# A Minibinder Against an Archaeal Exosome Protein

The starting design was a 74-residue helical minibinder that laid its first and fourth helices across the strands and neighbouring loops of an archaeal exosome protein.

Target sequence: MTVFNGARKDMREARLPQLEVVSARISAIVHATEDVDRILQALSRVFPKESFPSKAETRRFHGHFGNEIRMVNLIVRGGPARSFLEHLWKSLPSFDRASVLDALDKHLDSSGGLHLRFDKQEVFRGILRMKDQDPIKIHLSFQSRIKSDLELSEGIKQLLESLENSLGDSTNHSEIAS

Starting binder: NNFIYSFDEIMIALFGAYSRREAIRILERFIEESKGNEKDQKMFRILKRALENGIDVEELIDNFEKIYKELKAQ

Computed backbone of the complex, before any changes:
Amino acid sequence: MTVFNGARKDMREARLPQLEVVSARISAIVHATEDVDRILQALSRVFPKESFPSKAETRRFHGHFGNEIRMVNLIVRGGPARSFLEHLWKSLPSFDRASVLDALDKHLDSSGGLHLRFDKQEVFRGILRMKDQDPIKIHLSFQSRIKSDLELSEGIKQLLESLENSLGDSTNHSEIAS
Amino acid sequence: NNFIYSFDEIMIALFGAYSRREAIRILERFIEESKGNEKDQKMFRILKRALENGIDVEELIDNFEKIYKELKAQ
């Protein structure tokens, strides 16, 4: 058997759902007692520079007592957004990845986006860990390259399963931050 | 001690919603809990109706400050 991958690459591309990652948005609420620069610095340590947005949008709000609340948004588009998703998935603890896959419908919205929510306090420690309250929210947008199609939800499931399978083949744990 | 949610609390709750349905449920809870405060109830009903008419949660969040300020200025 001379199966050494050349032809398999071509057949692989012809058969797979071709989802594009359109964008990745990172959002967080910054309370009056928190420092936007510290949150941005913490986020930048978690992601590779090539996948981390060079610019953050900060929006200011004023609450009931005149206190300032800020919302920070960072957006990555195109190819870097795909790299962002791949790094994000690799960086999640295996328990959290399994949790997302087991309950994927809870993380999908009706517009075909994927929502993940992370512990803001653990990011200061360089750790991505899922948590619902006061999160850093990551929203990924997708588009199908094949019009005929498949619900985006099924394509997203297949994409995440493919990423998970590639991690399961790896015997090298040195790339996973702990 | 008051039954009025702060801007922070409303923003954080809406920011955390995964879906239009969850955001509507949050607003229904706020409507129930704000009985006796007509301005707050009016605000929450406006937000709820926007979601029911198809506005996404992210678009609602983007417009929330404007809505809040307009109702507070009445």
């Amino acid at each position: 058997m001379t199966v050494f991958n050349g032809a398999r690459k071509d057949m692989r591309e012809a058969r797979l759902p071709q989802l594009e990652v359109v964008s990745a948005r990172i959002s967080a609420i910054v309370h009056a007692t928190e420092d936007v620069d510290r949150i941005l610095q913490a986020l930048s340590r978690v992601f590779p520079k090539e996948s981390f947005p060079s610019k953050a949008e900060t929006r200011r709000f004023h609450g009931h007592f005149g206190n300032e609340i800020r919302m920070v948004n960072l957006i990555v588009r195109g190819g870097p957004a795909r790299s962002f998703l791949e790094h994000l998935w690799k960086s999640l603890p295996s328990f959290d990845r399994a949790s997302v896959l087991d309950a994927l419908d809870k993380h999908l919205d009706s517009s075909g986006g994927l929502h993940l929510r992370f512990d803001k306090q653990e990011v200061f420690r360089g750790i991505l860990r899922m948590k619902d309250q006061d999160p850093i929210k990551i929203h990924l947008s997708f588009q199908s390259r094949i019009k005929s199609d498949l619900e985006l939800s099924e394509g997203i499931k297949q994409l995440l399963e493919s990423l998970e399978n590639s991690l399961g083949d790896s015997t090298n744990h040195s790339e996973i931050a702990s | 001690n008051n039954f009025i949610y702060s801007f922070d609390e409303i923003m954080i709750a809406l920011f955390g919603a995964y879906s239009r349905r969850e955001a509507i449920r949050i607003l229904e809870r706020f409507i129930e809990e704000s009985k006796g405060n007509e301005k707050d109830q009016k605000m929450f009903r406006i937000l709820k109706r926007a979601l029911e008419n198809g506005i996404d949660v992210e678009e609602l969040i983007d417009n929330f400050e404007k809505i809040y300020k307009e109702l507070k200025a009445q």

From binder helix 1, F7 and M11 rested against target F61, while F15 sat among target I29, M71 and K137. Helix 4 ran alongside, pairing acidic side chains with target R25 and R59. Nothing here was measured experimentally; all structures and binding effects were computational predictions. Each round altered the parent sequence, meaning the best design up to that point.

## Helix 1, its following loop and their neighbours

Round 1 made I12→T in helix 1, where the isoleucine had only grazed target I29 and H31. With this substitution engineered in, the target was predicted to find the binder a tighter partner, and T12 was carried forward. The threonine settled against target H31 and D134, and binder D8 moved its hydrogen bond from target N67 to H31. A small polar side chain probably suited these polar neighbours better.

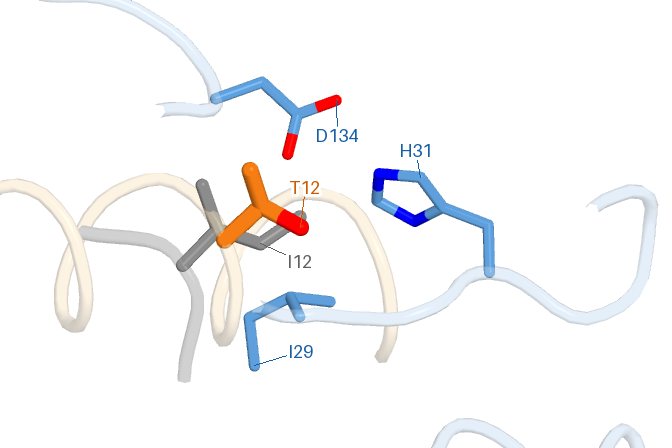
I12→T beside target I29, H31 and D134, with the old side chain gray, the new one orange and target residues blue. In every panel, a dashed line is a polar contact in that particular model; the text counts only contacts that most of the models share.

Round 2 tried F15→I + Y18→E. F15 had nestled among target S27, A28, I29, M71, P135 and K137, while Y18, in the following loop, hydrogen-bonded to target R117. With this pair, the binder ranked far below the parent sequence in predicted binding. No reliable placement emerged. Branched isoleucine may have filled the ring's space poorly, although either substitution could have been responsible.

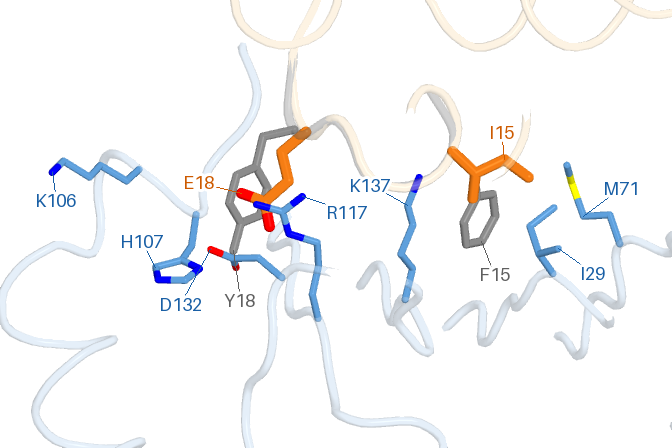
F15→I + Y18→E laid onto the earlier design's pose, near target I29, M71, R117 and K137.

Round 3 combined F15→T + K72→Q, changing the same phenylalanine and a helix 4 lysine that brushed target H64. Swapping these in left a far weaker predicted binder, again without a dependable pose. Since the lysine had made so little contact, the missing ring was the likelier cause.

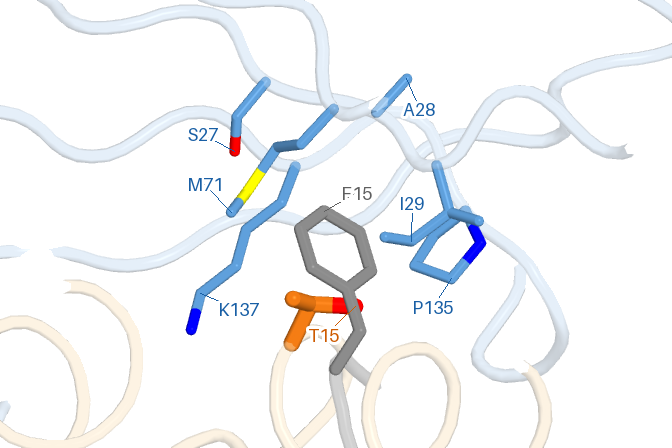
F15→T among target S27, A28, I29, M71, P135 and K137.

Round 4 introduced Y18→Q + D62→E. The tyrosine had leaned on target R117, and the helix 4 aspartate had formed a salt bridge with target R59. Next to the parent sequence, this variant was predicted to bind better, and both substitutions stayed. Q18 lay against target H115 and R117, and E62 preserved the bridge. Glutamine's flexibility or glutamate's longer reach may have eased the fit.

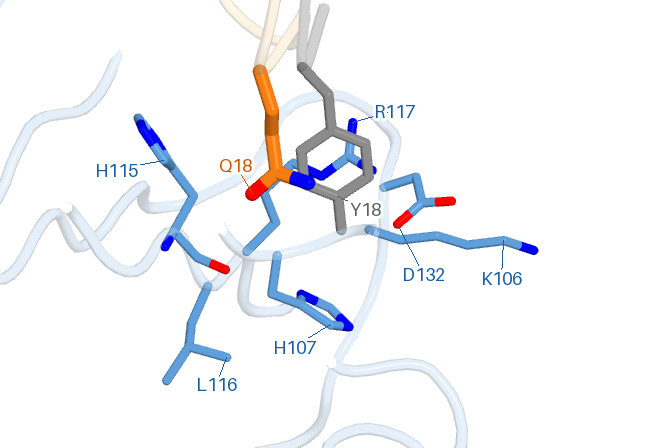
Y18→Q near target K106, H115, R117 and D132.

Round 5 tested D8→S + M11→F in helix 1. D8 had hydrogen-bonded to target H31 and touched I69, and M11 had lain across target F61 and I69. The variant was computed to lose a great deal of affinity. S8 kept only target I69, while F11 reached target I29, F61 and I69. The lost hydrogen bond or the rigid ring's bulk might have outweighed that added contact.

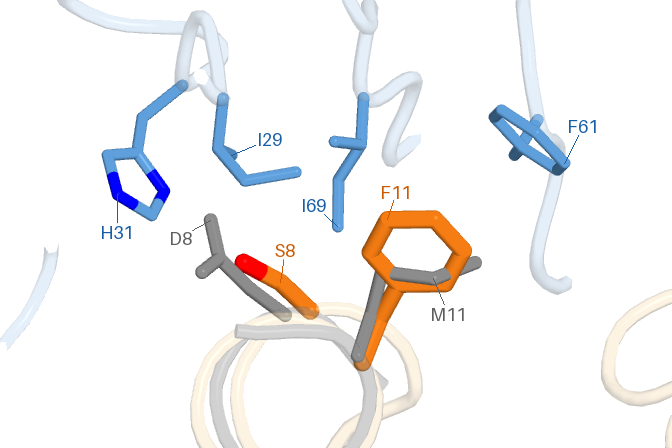
D8→S + M11→F with target I29, H31, F61 and I69.

Round 6 made A17→E at a loop position that skimmed target K137. The target was expected to find this binder a looser partner. E17 hardly engaged target R117 or K137, binder E22 lost its salt bridge to R117, and binder M11 left target F61, although new contacts formed with target F65 and M71. Placing an acid near basic residues apparently disturbed existing pairings without securing its own.

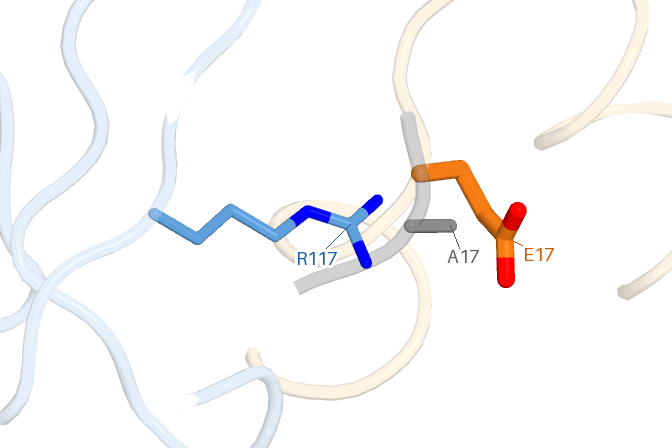
A17→E beside target R117.

Round 7 brought F7→N + D8→L. F7 had covered target F61, H62, G63 and I69, next to the hydrogen bond from D8 to target H31. With these substitutions, predicted binding fell far below that of the parent sequence. The binder could not be placed with confidence, plausibly because it had surrendered both an aromatic surface and a polar partner for the histidine.

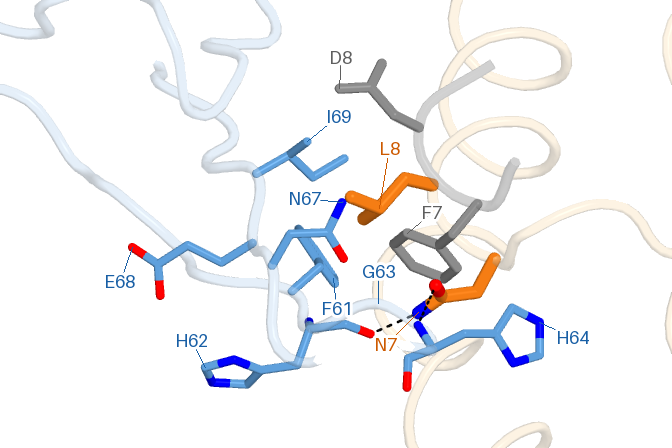
F7→N + D8→L near target F61, H62, G63, N67 and I69.

## Helices 1 and 4 across the target's strands

Round 8 tried F15→L + Q18→L + E62→R + E65→L. F15 had occupied its site by target I29 and M71, and Q18 had met target H115 and R117. In helix 4, E62 had paired with target R59, while E65 touched target F61 and hydrogen-bonded to the H62 backbone. The exchange left a much weaker binder in the prediction. Without a trustworthy pose, the cause remained open, though arginine facing target R59 would be expected to repel it.

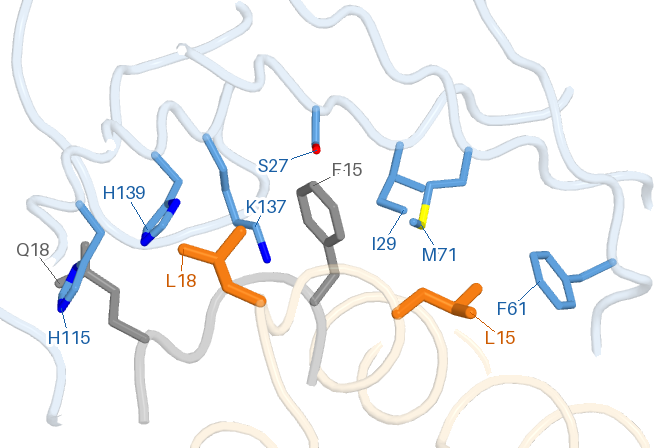
F15→L + Q18→L among target I29, M71, H115 and K137.

Round 9 paired Q18→M + Y68→N. The glutamine had contacted target H115 and R117, and the helix 4 tyrosine had rested on target H64. Compared with the parent sequence, the variant was modelled to bind worse. M18 kept the same neighbours, whereas N68 made no lasting contact. Losing the tyrosine's packing was a plausible cause, though methionine also gave up glutamine's polar amide.

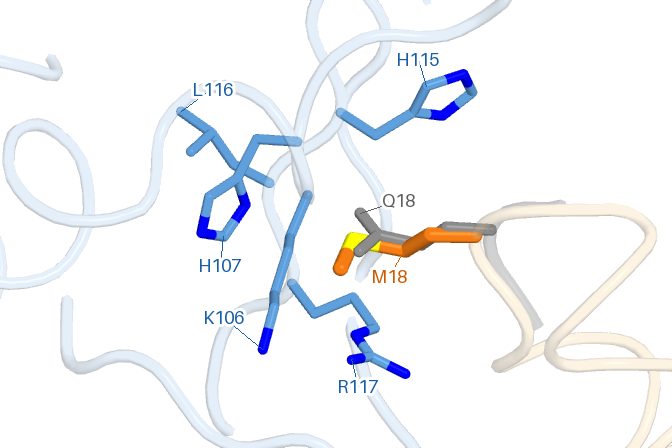
Q18→M near target K106, H107, H115 and R117.

Round 10 made T12→Y + F15→N. T12 had adjoined target H31 and D134, and F15 had lain between target I29, M71 and P135. The variant was predicted to suffer a large loss of affinity, and its position on the target was uncertain. Tyrosine may have crowded the threonine's site, and asparagine probably matched the phenylalanine's nonpolar surroundings poorly.

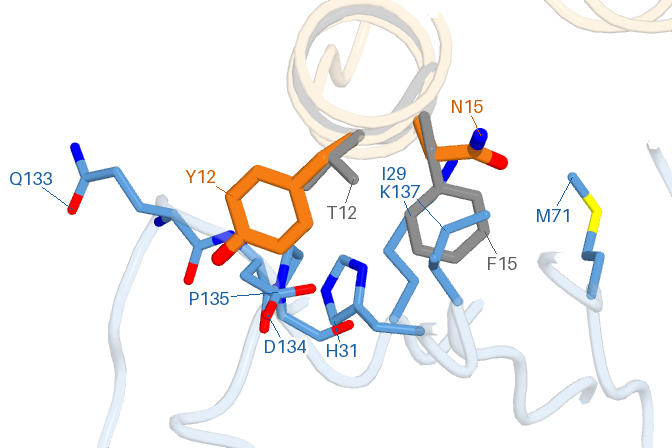
T12→Y + F15→N laid onto the earlier design's pose, near target I29, H31, M71 and D134.

## Along the target's H62–F65 segment

Round 11 tested F7→L + Y68→F + K69→S + K72→G. F7 had spanned target F61 through G63 and I69, Y68 had met target H64, and the lysines had lightly touched target H62 through H64. Once these were built in, the target was predicted to hold the binder more loosely. L7 and F68 retained their partners, S69 and G72 had no stable contacts, and the bridge from binder E22 to target R117 disappeared. Leucine's smaller surface or glycine's tendency to loosen helices could have contributed.

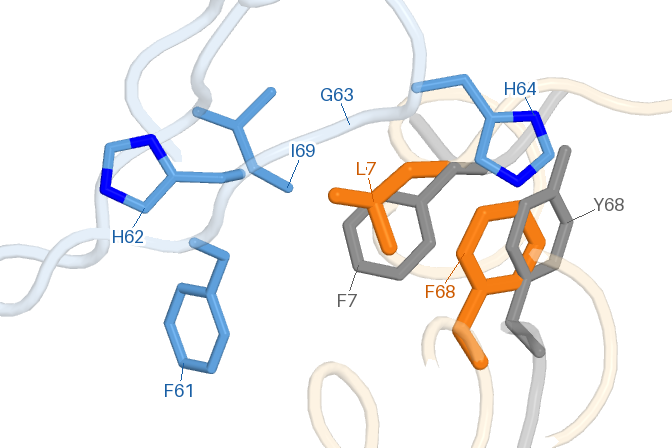
F7→L + Y68→F with target F61, H62, G63, H64 and I69.

Round 12 introduced N1→S + K69→N. The terminal N1 had no persistent target contact, and K69 had just reached target H62 and G63. With this pair, the binder ranked above the parent sequence in predicted binding and replaced it. S1 remained unengaged, but N69 hydrogen-bonded to the backbone of target H62 and H64. Its short amide, able to donate and accept hydrogen bonds, offered the likelier explanation, though it was not tested alone.

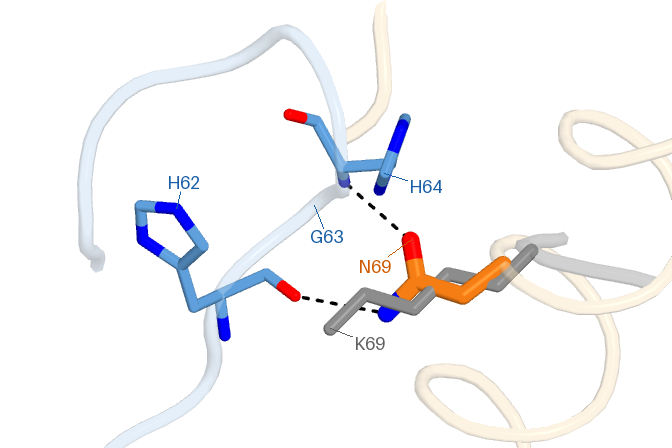
K69→N beside target H62, G63 and H64.

Round 13 combined F7→Y + A17→K + Q18→S + E65→Q. F7 and E65 had both engaged target F61 and H62, A17 had grazed target K137, and Q18 had lain on target H115 and R117. Swapping in this set produced a far weaker computed binder. No credible pose was available to explain why. A buried hydroxyl at position 7 or a lysine beside the target's basic residues might have been costly.

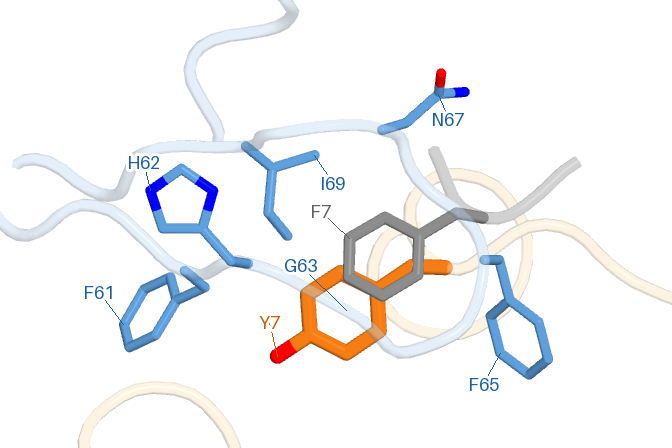
F7→Y near target F61, H62, G63, F65 and I69.

## Around the target's D134 loop and adjoining strands

Round 14 tried D8→S + G16→S. D8 had contacted target H31 and I69, and G16, at the end of helix 1, had hydrogen-bonded through its backbone to target R117. The variant was expected to lose affinity. S8 still hydrogen-bonded to target H31 but no longer packed against it or I69. S16 kept the backbone bond and added one to the backbone of target D134, so reduced packing at position 8 seemed the more likely liability.

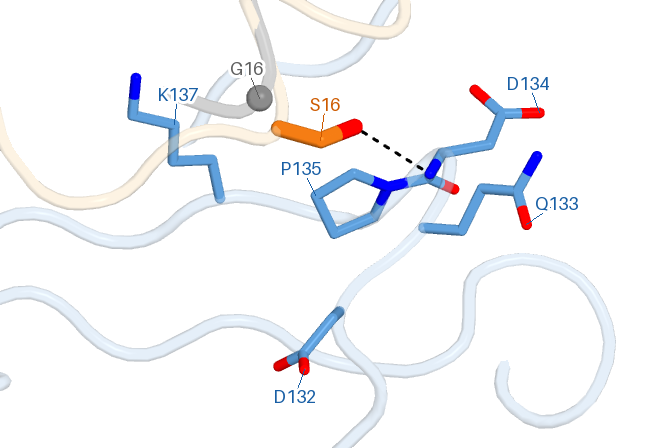
G16→S beside target D132, Q133, D134, P135 and K137.

Round 15 made G16→S + V57→I + I61→L + K72→A. G16 had its backbone bond to target R117; in helix 4, I61 had touched target M71, while V57 and K72 lacked steady contacts in this parent sequence. The target was predicted to find the result a tighter partner, and all four substitutions were carried forward.

S16 again bonded to the backbone of target D134, and I57 brushed target K137. L61 packed against target F61, A72 tucked against target H64 and F65, and binder E58 gained a salt bridge to target R59. Helix 4 may have seated better, but no single substitution could claim the credit.

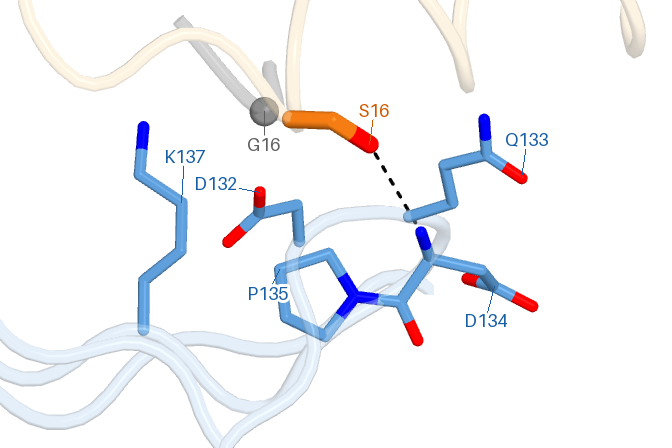
G16→S with target D132 through P135 and K137.

Round 16 tested M11→F alone, where methionine now touched target I29, F61 and I69. With phenylalanine, the binder ranked below the parent sequence in predicted binding. F11 kept target F61 and I69 but missed I29, and binder Q18 lost its hydrogen bonds to target K106 and R117 and its packing on H115. The stiffer ring probably shifted the binder enough to disturb the distant loop.

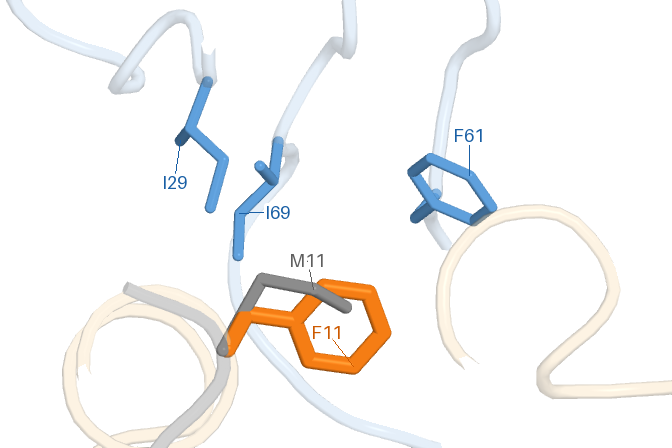
M11→F among target I29, F61 and I69.

Round 17 paired S16→D + E58→Q. S16 had hydrogen-bonded to target R117 and D134, and E58 had bridged to target R59. This exchange left a much weaker predicted binder. D16 kept those bonds and touched target Q133, while Q58 traded the bridge for a hydrogen bond to target N73. Other contacts rearranged, with binder T12 leaving target D134 and binder E62 reaching target R25. Repulsion from the acidic target loop, the lost bridge, or both could have accounted for the drop.

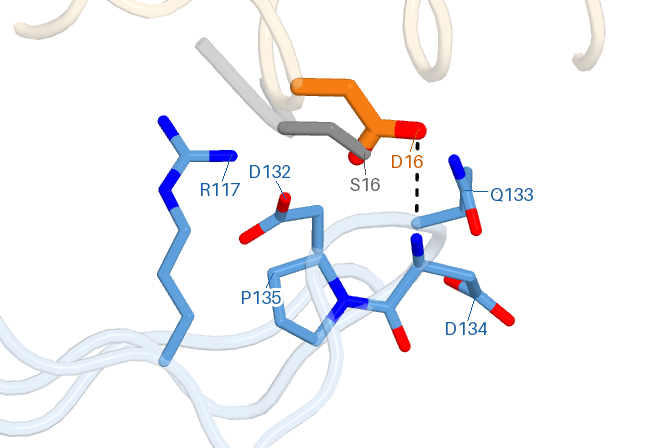
S16→D near target R117, D132, Q133, D134 and P135.

## The whole interface

The best design came from round 15 and carried N1→S + I12→T + G16→S + Y18→Q + V57→I + I61→L + D62→E + K69→N + K72→A. It was predicted to bind far better than the starting design, with a confidently modelled interface.

Final binder: SNFIYSFDEIMTALFSAQSRREAIRILERFIEESKGNEKDQKMFRILKRALENGIDIEELLENFEKIYNELAAQ

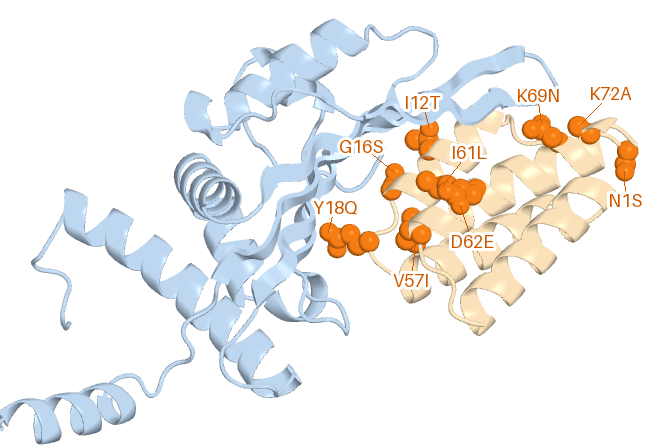
The final complex, with the target pale blue, the binder pale orange and side chains that differ from the start shown as orange spheres.

The predictions favored a hydrophobic ridge on binder helix 1: F7 over target F61 through G63, flexible M11 beside it, and F15 among target I29, M71 and P135. Every variant replacing either phenylalanine fared worse, though each carried other substitutions too. Around that ridge, the favored side chains were polar: D8 and T12 at target H31, neutral S16 at target D134, and Q18 and E22 at target R117.

On helix 4, the predictions favored acidic E58 and E62 facing target R59, nonpolar L61 against target F61, E65 and N69 bonding to the backbone around target H62, and small A72 by target H64. They argued against phenylalanine at binder position 11 and glutamate at 17, each tested alone. Less directly, they discouraged serine at 8, an acid at 16, and removing the acids that faced target R59.